# Charged and aromatic contacts on an ADP-ribosyltransferase domain

A surface that mixes acidic, basic and aromatic side chains poses a problem of placement: a binder must cover the rings and pair the charges while keeping like charges apart. The site considered here is such a surface, on an ADP-ribosyltransferase domain-containing protein from Methanimicrococcus sp. Hf6. All structures and statements about binding come from computed models of the interface, with nothing measured.

Target sequence: MHLDTAIQKSRIEEEIWIYRGVLDISWLNNSQIGGIFTEKAFGSFSIDISHAYQYTNLEKPIIFQIKLNSEMRALYIDKAENEILRPREITYRIVDKRIEKVKGINNEIEIFIIEEVWSD

Starting design, a 78-residue minibinder: HRIAATVKRRARRFAATAEPDEEFTKAEVANQVGSPMKPVQEVIEKASKKKGGKPFNKKDLKKIAKDVVDVLDKEFGQ

Folding the sequences together gives this model.
Amino acid sequence: MHLDTAIQKSRIEEEIWIYRGVLDISWLNNSQIGGIFTEKAFGSFSIDISHAYQYTNLEKPIIFQIKLNSEMRALYIDKAENEILRPREITYRIVDKRIEKVKGINNEIEIFIIEEVWSD
Amino acid sequence: HRIAATVKRRARRFAATAEPDEEFTKAEVANQVGSPMKPVQEVIEKASKKKGGKPFNKKDLKKIAKDVVDVLDKEFGQ
Repeated sequence: MHLDTAIQKSRIEEEIWIYRGVLDISWLNNSQIGGIFTEKAFGSFSIDISHAYQYTNLEKPIIFQIKLNSEMRALYIDKAENEILRPREITYRIVDKRIEKVKGINNEIEIFIIEEVWSD
Repeated sequence: HRIAATVKRRARRFAATAEPDEEFTKAEVANQVGSPMKPVQEVIEKASKKKGGKPFNKKDLKKIAKDVVDVLDKEFGQ
């Protein structure tokens, strides 16, 4: 698979925060801090939180936030969305939650701070 | 319209890259297409009803992607 291969060859050298808007969290088994979930498909994130916001339930926005480092595979694929693709089958853990107010957005955003769970 | 273009791309990419033996629930498909727009959500709901609530395979995802593209082209004149 060309996309799988492209992602596996890619990393971002700087540490950056990336964001993913989700419509709801009904697909999570456990949405509390400590909860673990696996994304079967490619994870689509944006460097720009305001782009991620547009793919949420705009009345109750929820955004997943993760800090990329140089050990994590990620491919910058689309400038219009500042889109970052991550490999399929990644497991994440919810490590914190906070409320964020973003300039130009009336509703407060619930941020789930996630980390990748590494399999050995 | 940027959001419509992105949703069409997401739907097509998801369908194209799914493995033939993978299955996805309605909720997983809705999350991957990632559109708050009601016409797109209705495409997914209709597909789920036709399958009696069973998970979607790659053939189903290709049909959903086509229907998402069609409904967005109708809504936005493209």

The binder's first helix runs along the target's Tyr55 and an acidic patch formed by Asp78, Glu81 and Glu83. The following loop passes the target's Arg88 and Lys40, and the second helix reaches the target's Trp27. Each variant makes one edit to the best design so far and is compared with it.

## The second helix and its flanking loops

Changing the binder's Ser35 to Arg gives a predicted loss. The serine, in the loop after the second helix, only grazes the target's Leu23. The model cannot place the arginine reliably, so the contacts offer no explanation. Ser35 stays.

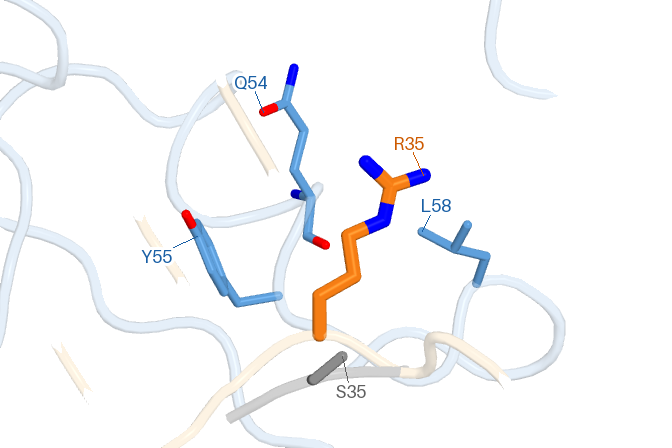
Ser35 to Arg near the target's Gln54, Tyr55 and Leu58, with the old side chain in gray, the new one in orange and target residues in blue. Throughout, dashed lines are the polar contacts of just the one model drawn; the description keeps to bonds found in a majority of the models.

Glu28 to Gln, in the second helix, leaves predicted binding about the same. The glutamate lies against the target's Lys40 and forms a salt bridge with it, whereas the neutral amide makes only slight contact. This exposed ion pair seems to be worth little, and the edit is not adopted.

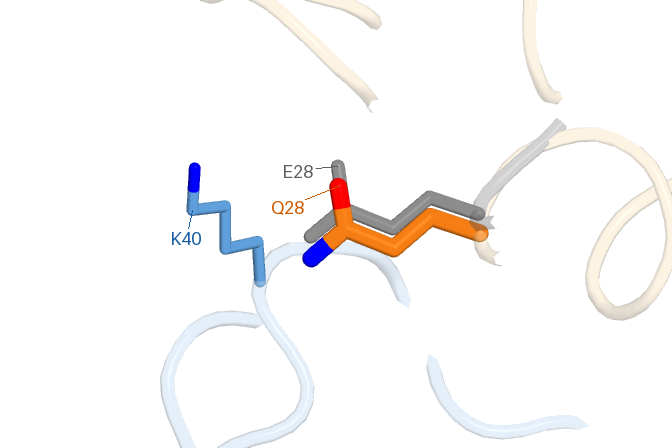
Glu28 to Gln beside the target's Lys40.

Glu19 to His, in the loop between the helices, is expected to help. The glutamate pairs with the target's Arg88 but also sits close to the target's negative Asp4. Histidine gives up the salt bridge and rests against Arg88. Relief from repulsion and a ring suited to lying beside arginine probably both contribute. This variant becomes the best design so far.

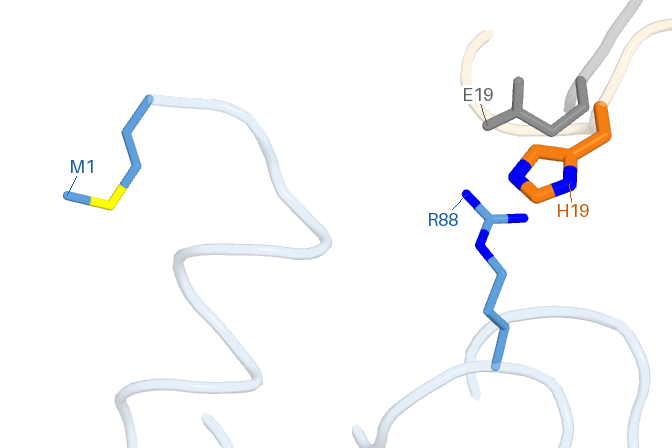
Glu19 to His with the target's Met1 and Arg88.

Glu28 to Asp brings a large predicted gain. Shorter by one methylene, aspartate loses the salt bridge and only brushes the target's Lys40. Elsewhere, the binder's Arg9 settles against the target's Asp78, and its Arg10 gains a salt bridge to the target's Glu83. The binder's Asn31 trades a hydrogen bond to the backbone of the target's Leu23 for a backbone hydrogen bond with the target's Arg20, and the binder's Pro36 leaves Leu23.

Glutamine also gave up the Lys40 bridge, so that alone cannot explain the gain. The shorter side chain may let the binder seat itself differently. Asp28 is carried forward with His19.

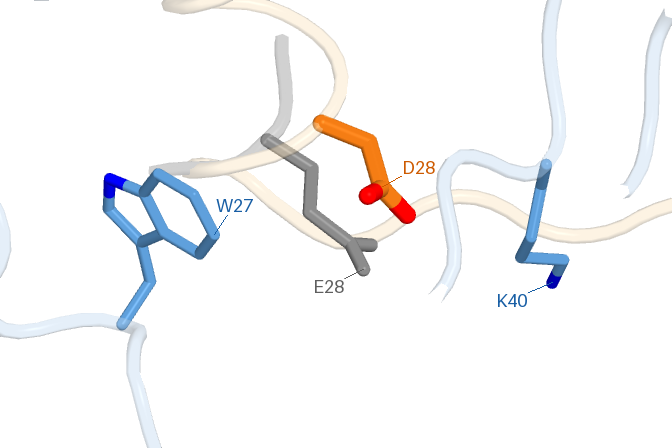
Glu28 to Asp near the target's Trp27 and Lys40.

## The contact faces of the two helices

A large predicted loss follows from Arg10 to Tyr in the first helix. Arginine both lies against the target's Tyr55 and pairs with the target's Glu83. Tyrosine touches both residues but offers no charge, and the binder's Arg2 loses its hydrogen bond to the target's Gln54. The acidic patch appears to need a cation here, and Arg10 stays.

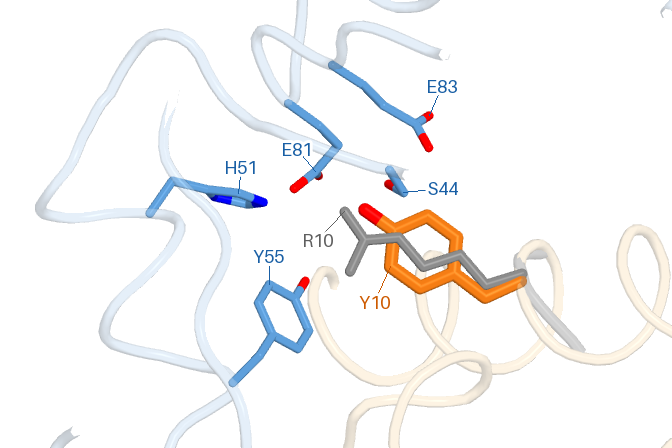
Arg10 to Tyr among the target's Ser44, His51, Tyr55, Glu81 and Glu83.

Phe14 to Leu, a turn further along, is expected to hurt badly. The phenyl ring covers the target's Ala41, which leucine scarcely reaches. Contacts also lapse between the binder's Val7 and the target's Tyr55, and between the binder's Pro36 and the target's Gln54. Reaching so small a partner probably takes the full ring, which is retained.

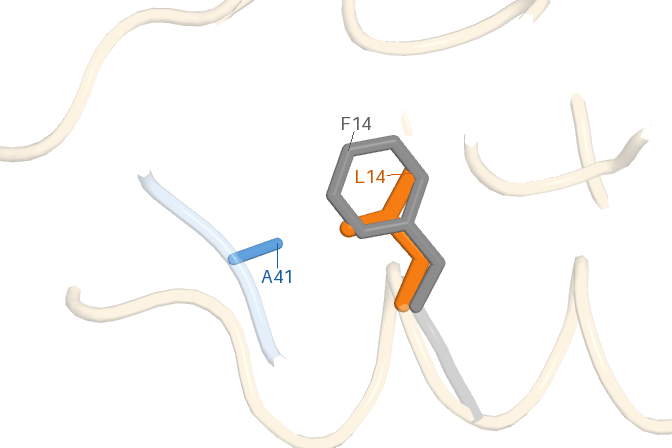
Phe14 to Leu beside the target's Ala41.

For Asn31 to His, in the second helix, the predicted loss is large. Histidine keeps asparagine's backbone hydrogen bond with the target's Arg20 and its contact with the target's Trp27, and adds hydrogen bonds to the target's Trp27 and Glu39.

The first helix shifts its contacts, however. The binder's Thr6 gains a hydrogen bond to the target's Tyr55, but close packing is lost from Thr6, Val7 and Arg9 to the target's Glu81, Tyr55 and Asp78, respectively. The bulkier ring may win local bonds at the expense of the overall fit. Asn31 remains.

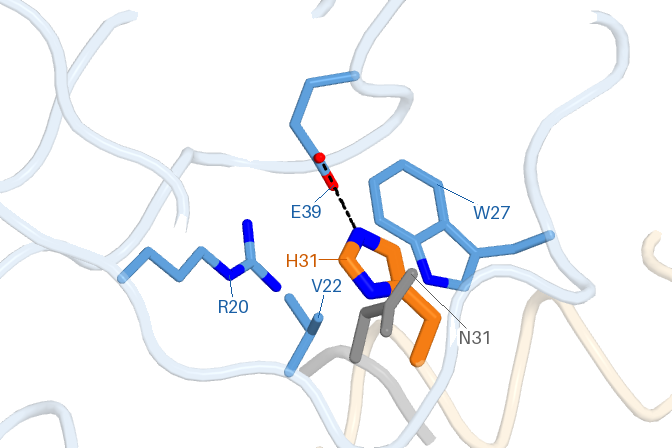
Asn31 to His with the target's Arg20, Val22, Trp27 and Glu39.

## The tip of the first helix and the loop beyond it

Replacing the binder's arginine at the helix tip, Arg2 to Phe, is expected to hurt severely. Arginine hydrogen-bonds to the target's Gln54 and forms a salt bridge with the target's Glu81. Phenylalanine can do neither and merely skims Glu81, so the missing polar end is the likely cause. The edit is dropped.

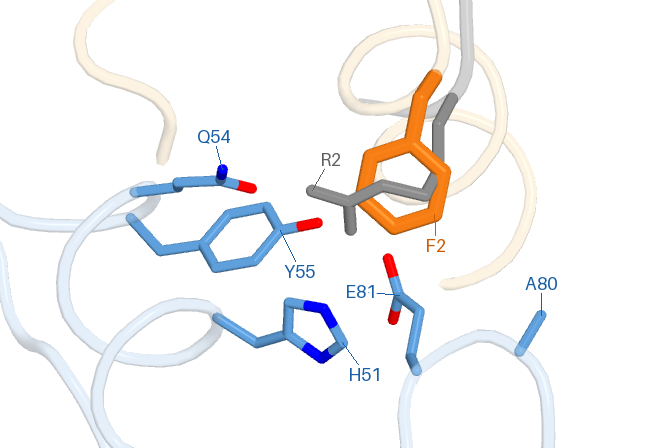
Arg2 to Phe near the target's His51, Gln54, Tyr55, Ala80 and Glu81.

His19 to Gln yields a predicted loss. In the best design so far, the histidine both rests against the target's Arg88 and hydrogen-bonds to it. Glutamine makes only glancing contact with the target's Asp4 and Arg88, and the binder's Val7 slips off the target's Tyr55. Since glutamine is also neutral, histidine's advantage seems to go beyond removing a negative charge. His19 is kept.

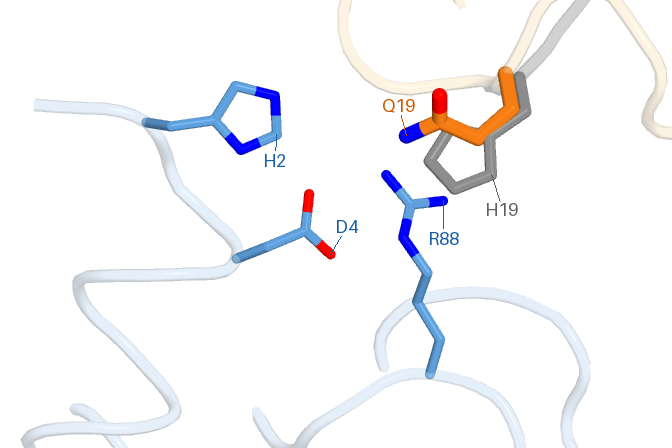
His19 to Gln with the target's His2, Asp4 and Arg88.

With Arg2 to Val, the model again gives a large predicted loss. The short valine makes no lasting contact with the target, forfeiting the bonds to Gln54 and Glu81, and the binder's Arg10 loses its bridge to the target's Glu83. Two very different hydrophobic replacements suggest that this position depends on a long, charged hydrogen-bond donor, and Arg2 stays.

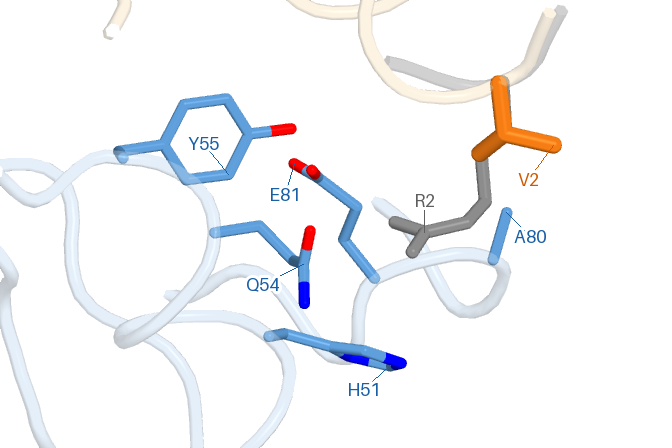
Arg2 to Val near the target's His51, Gln54, Tyr55, Ala80 and Glu81.

## Around the target's Tyr55 and Trp27

Thr6 to Val, in the first helix, is expected to hurt. Valine has nearly threonine's shape and still fits against the target's Tyr55 and Glu81, but a methyl replaces the hydroxyl that hydrogen-bonds to Glu81. With the other contacts intact, that bond is the probable source of the difference. Threonine is retained.

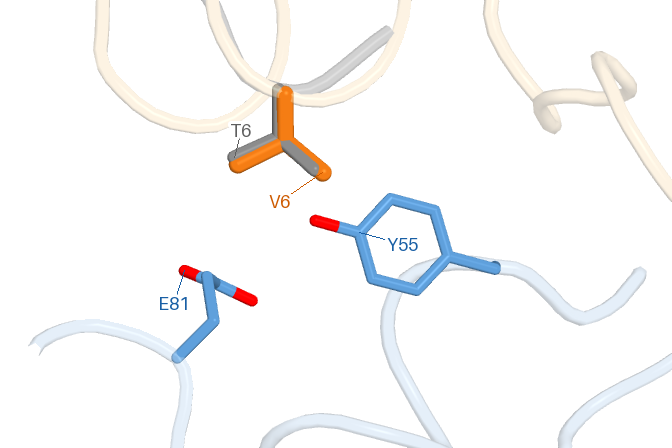
Thr6 to Val beside the target's Tyr55 and Glu81.

In the second helix, Ala27 to Leu produces a large predicted loss. Both binder side chains lie against the target's Trp27, and leucine finds no new partner. Crowding is possible, but the contacts do not account for the result. The alanine stays.

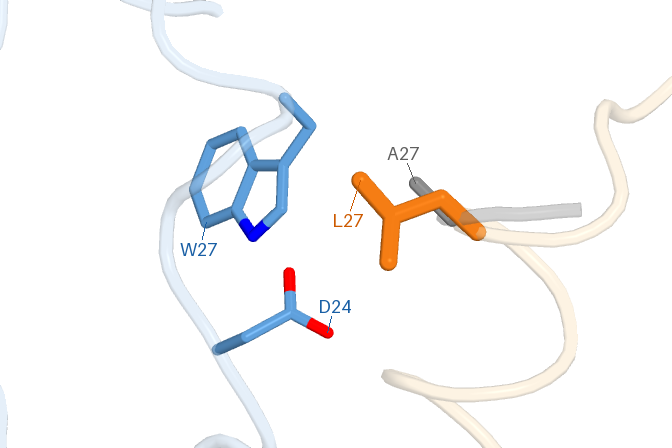
The binder's Ala27 to Leu near the target's Asp24 and Trp27.

Thr6 to Lys is expected to hurt greatly. Lysine still touches the target's Tyr55 and Glu81, but it neither preserves the hydrogen bond nor forms a salt bridge. The binder's Arg2 loses its bonds to the target's Gln54 and Glu81, the binder's Val7 leaves Tyr55, and the binder's Arg10 comes near the target's like-charged Arg20. The long side chain seems to disrupt its neighbours, even beside an acidic patch, and it is not kept.

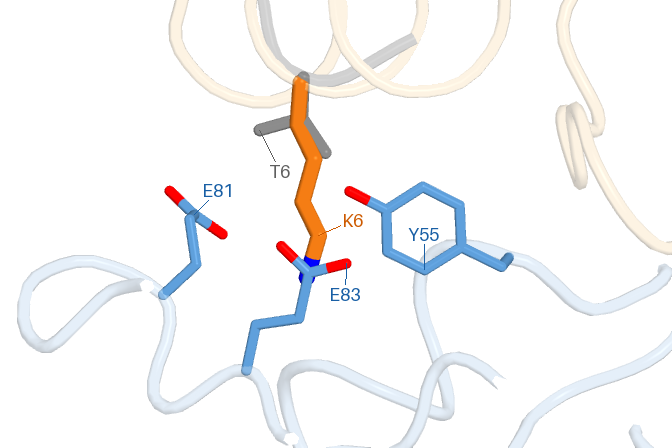
Thr6 to Lys with the target's Tyr55, Glu81 and Glu83.

Trimming the first helix by Val7 to Ala leads to a large predicted loss. Valine presses against the target's Tyr55, while alanine has no consistent partner. The binder's Ile3 and Pro36 both lose contact with the target's Gln54, although its Arg2 moves against the target's Glu81. Valine's branched side chain probably supports the surrounding packing, and it remains.

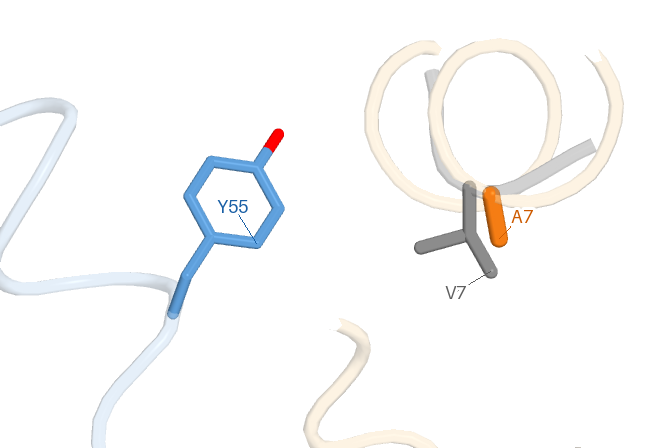
Val7 to Ala beside the target's Tyr55.

The predicted loss for Thr6 to Ile is large. Isoleucine keeps contact with the target's Tyr55 and Glu81 but, like valine, cannot hydrogen-bond. The binder's Arg2 also loses its bond to the target's Gln54, and its Arg10 loses the bridge to the target's Glu83. Extra bulk appears to compound the missing hydroxyl, so Thr6 stays.

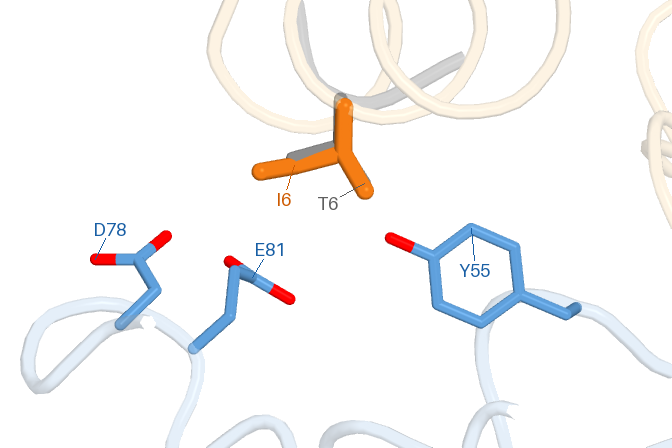
Thr6 to Ile with the target's Tyr55, Asp78 and Glu81.

## Facing the target's Glu83

Arg10 to Lys makes no appreciable difference to predicted binding. Arginine's packing against the target's Tyr55 and its bridge to the target's Glu83 give way to light contacts with those residues and the target's Ser44. Given the tyrosine result, positive charge seems to matter more here than exact geometry. The best design so far keeps arginine.

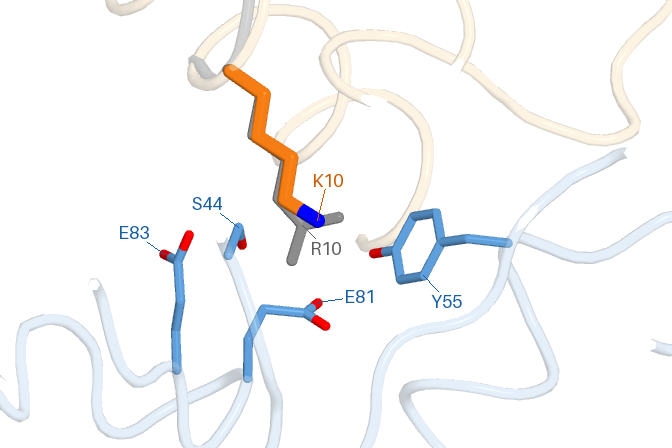
Arg10 to Lys among the target's Ser44, Tyr55, Glu81 and Glu83.

Reversing the charge, Arg10 to Glu, is expected to hurt a great deal. The glutamate has no well-defined position in the model, so no new contacts can be assigned. Repulsion from the target's Glu83, previously arginine's partner, is a plausible cause. Arg10 stays.

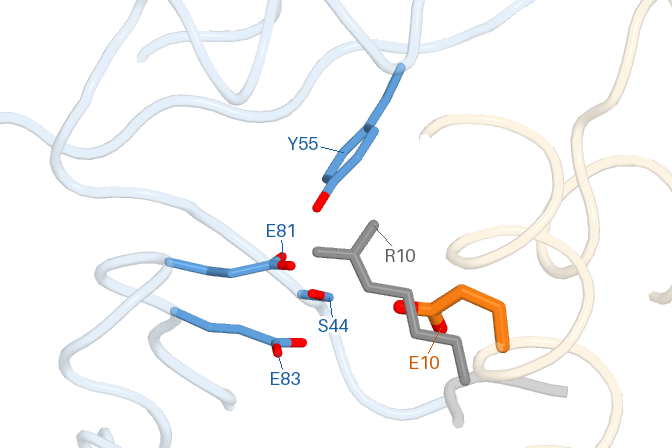
Arg10 to Glu among the target's Ser44, Tyr55, Glu81 and Glu83.

## The interface as a whole

The best design overall carries Glu19 to His and Glu28 to Asp, and shows a large predicted gain over the start.

Final sequence: HRIAATVKRRARRFAATAHPDEEFTKADVANQVGSPMKPVQEVIEKASKKKGGKPFNKKDLKKIAKDVVDVLDKEFGQ

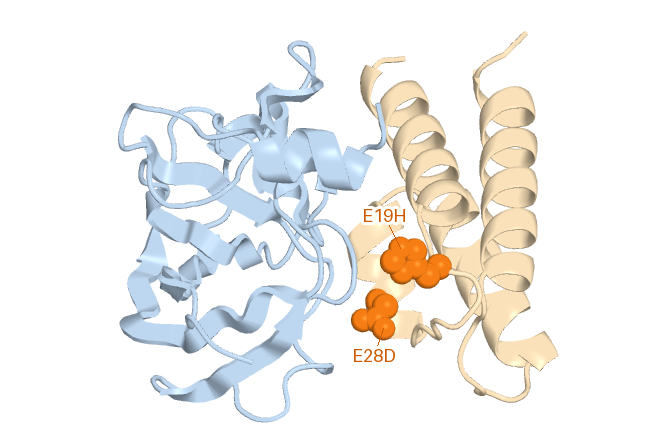
The whole final complex, with the target in pale blue, the binder in pale orange and the side chains that differ from the start as orange spheres.

The predictions favor a first helix that presents cations to the target's acidic patch: arginine at binder position 2, and arginine or lysine at 10. The binder's Arg9 and Arg13 also pair with this patch, though neither was varied. Against the target's Tyr55, the models prefer a small hydroxyl-bearing side chain at binder position 6 and valine's bulk at 7. Over the target's Ala41, they prefer an aromatic ring at 14.

Further along the binder, the predictions favor histidine at 19 beside the target's Arg88, and compact side chains in the second helix: alanine at 27, aspartate at 28 and asparagine at 31. A salt bridge from position 28 to the target's Lys40 appears dispensable. The models disfavor glutamate near the target's Asp4 or Glu83, uncharged replacements at binder positions 2 and 10, arginine at 35, smaller side chains at 7 and 14, and added bulk at 6, 27 and 31, even when it brings new hydrogen bonds.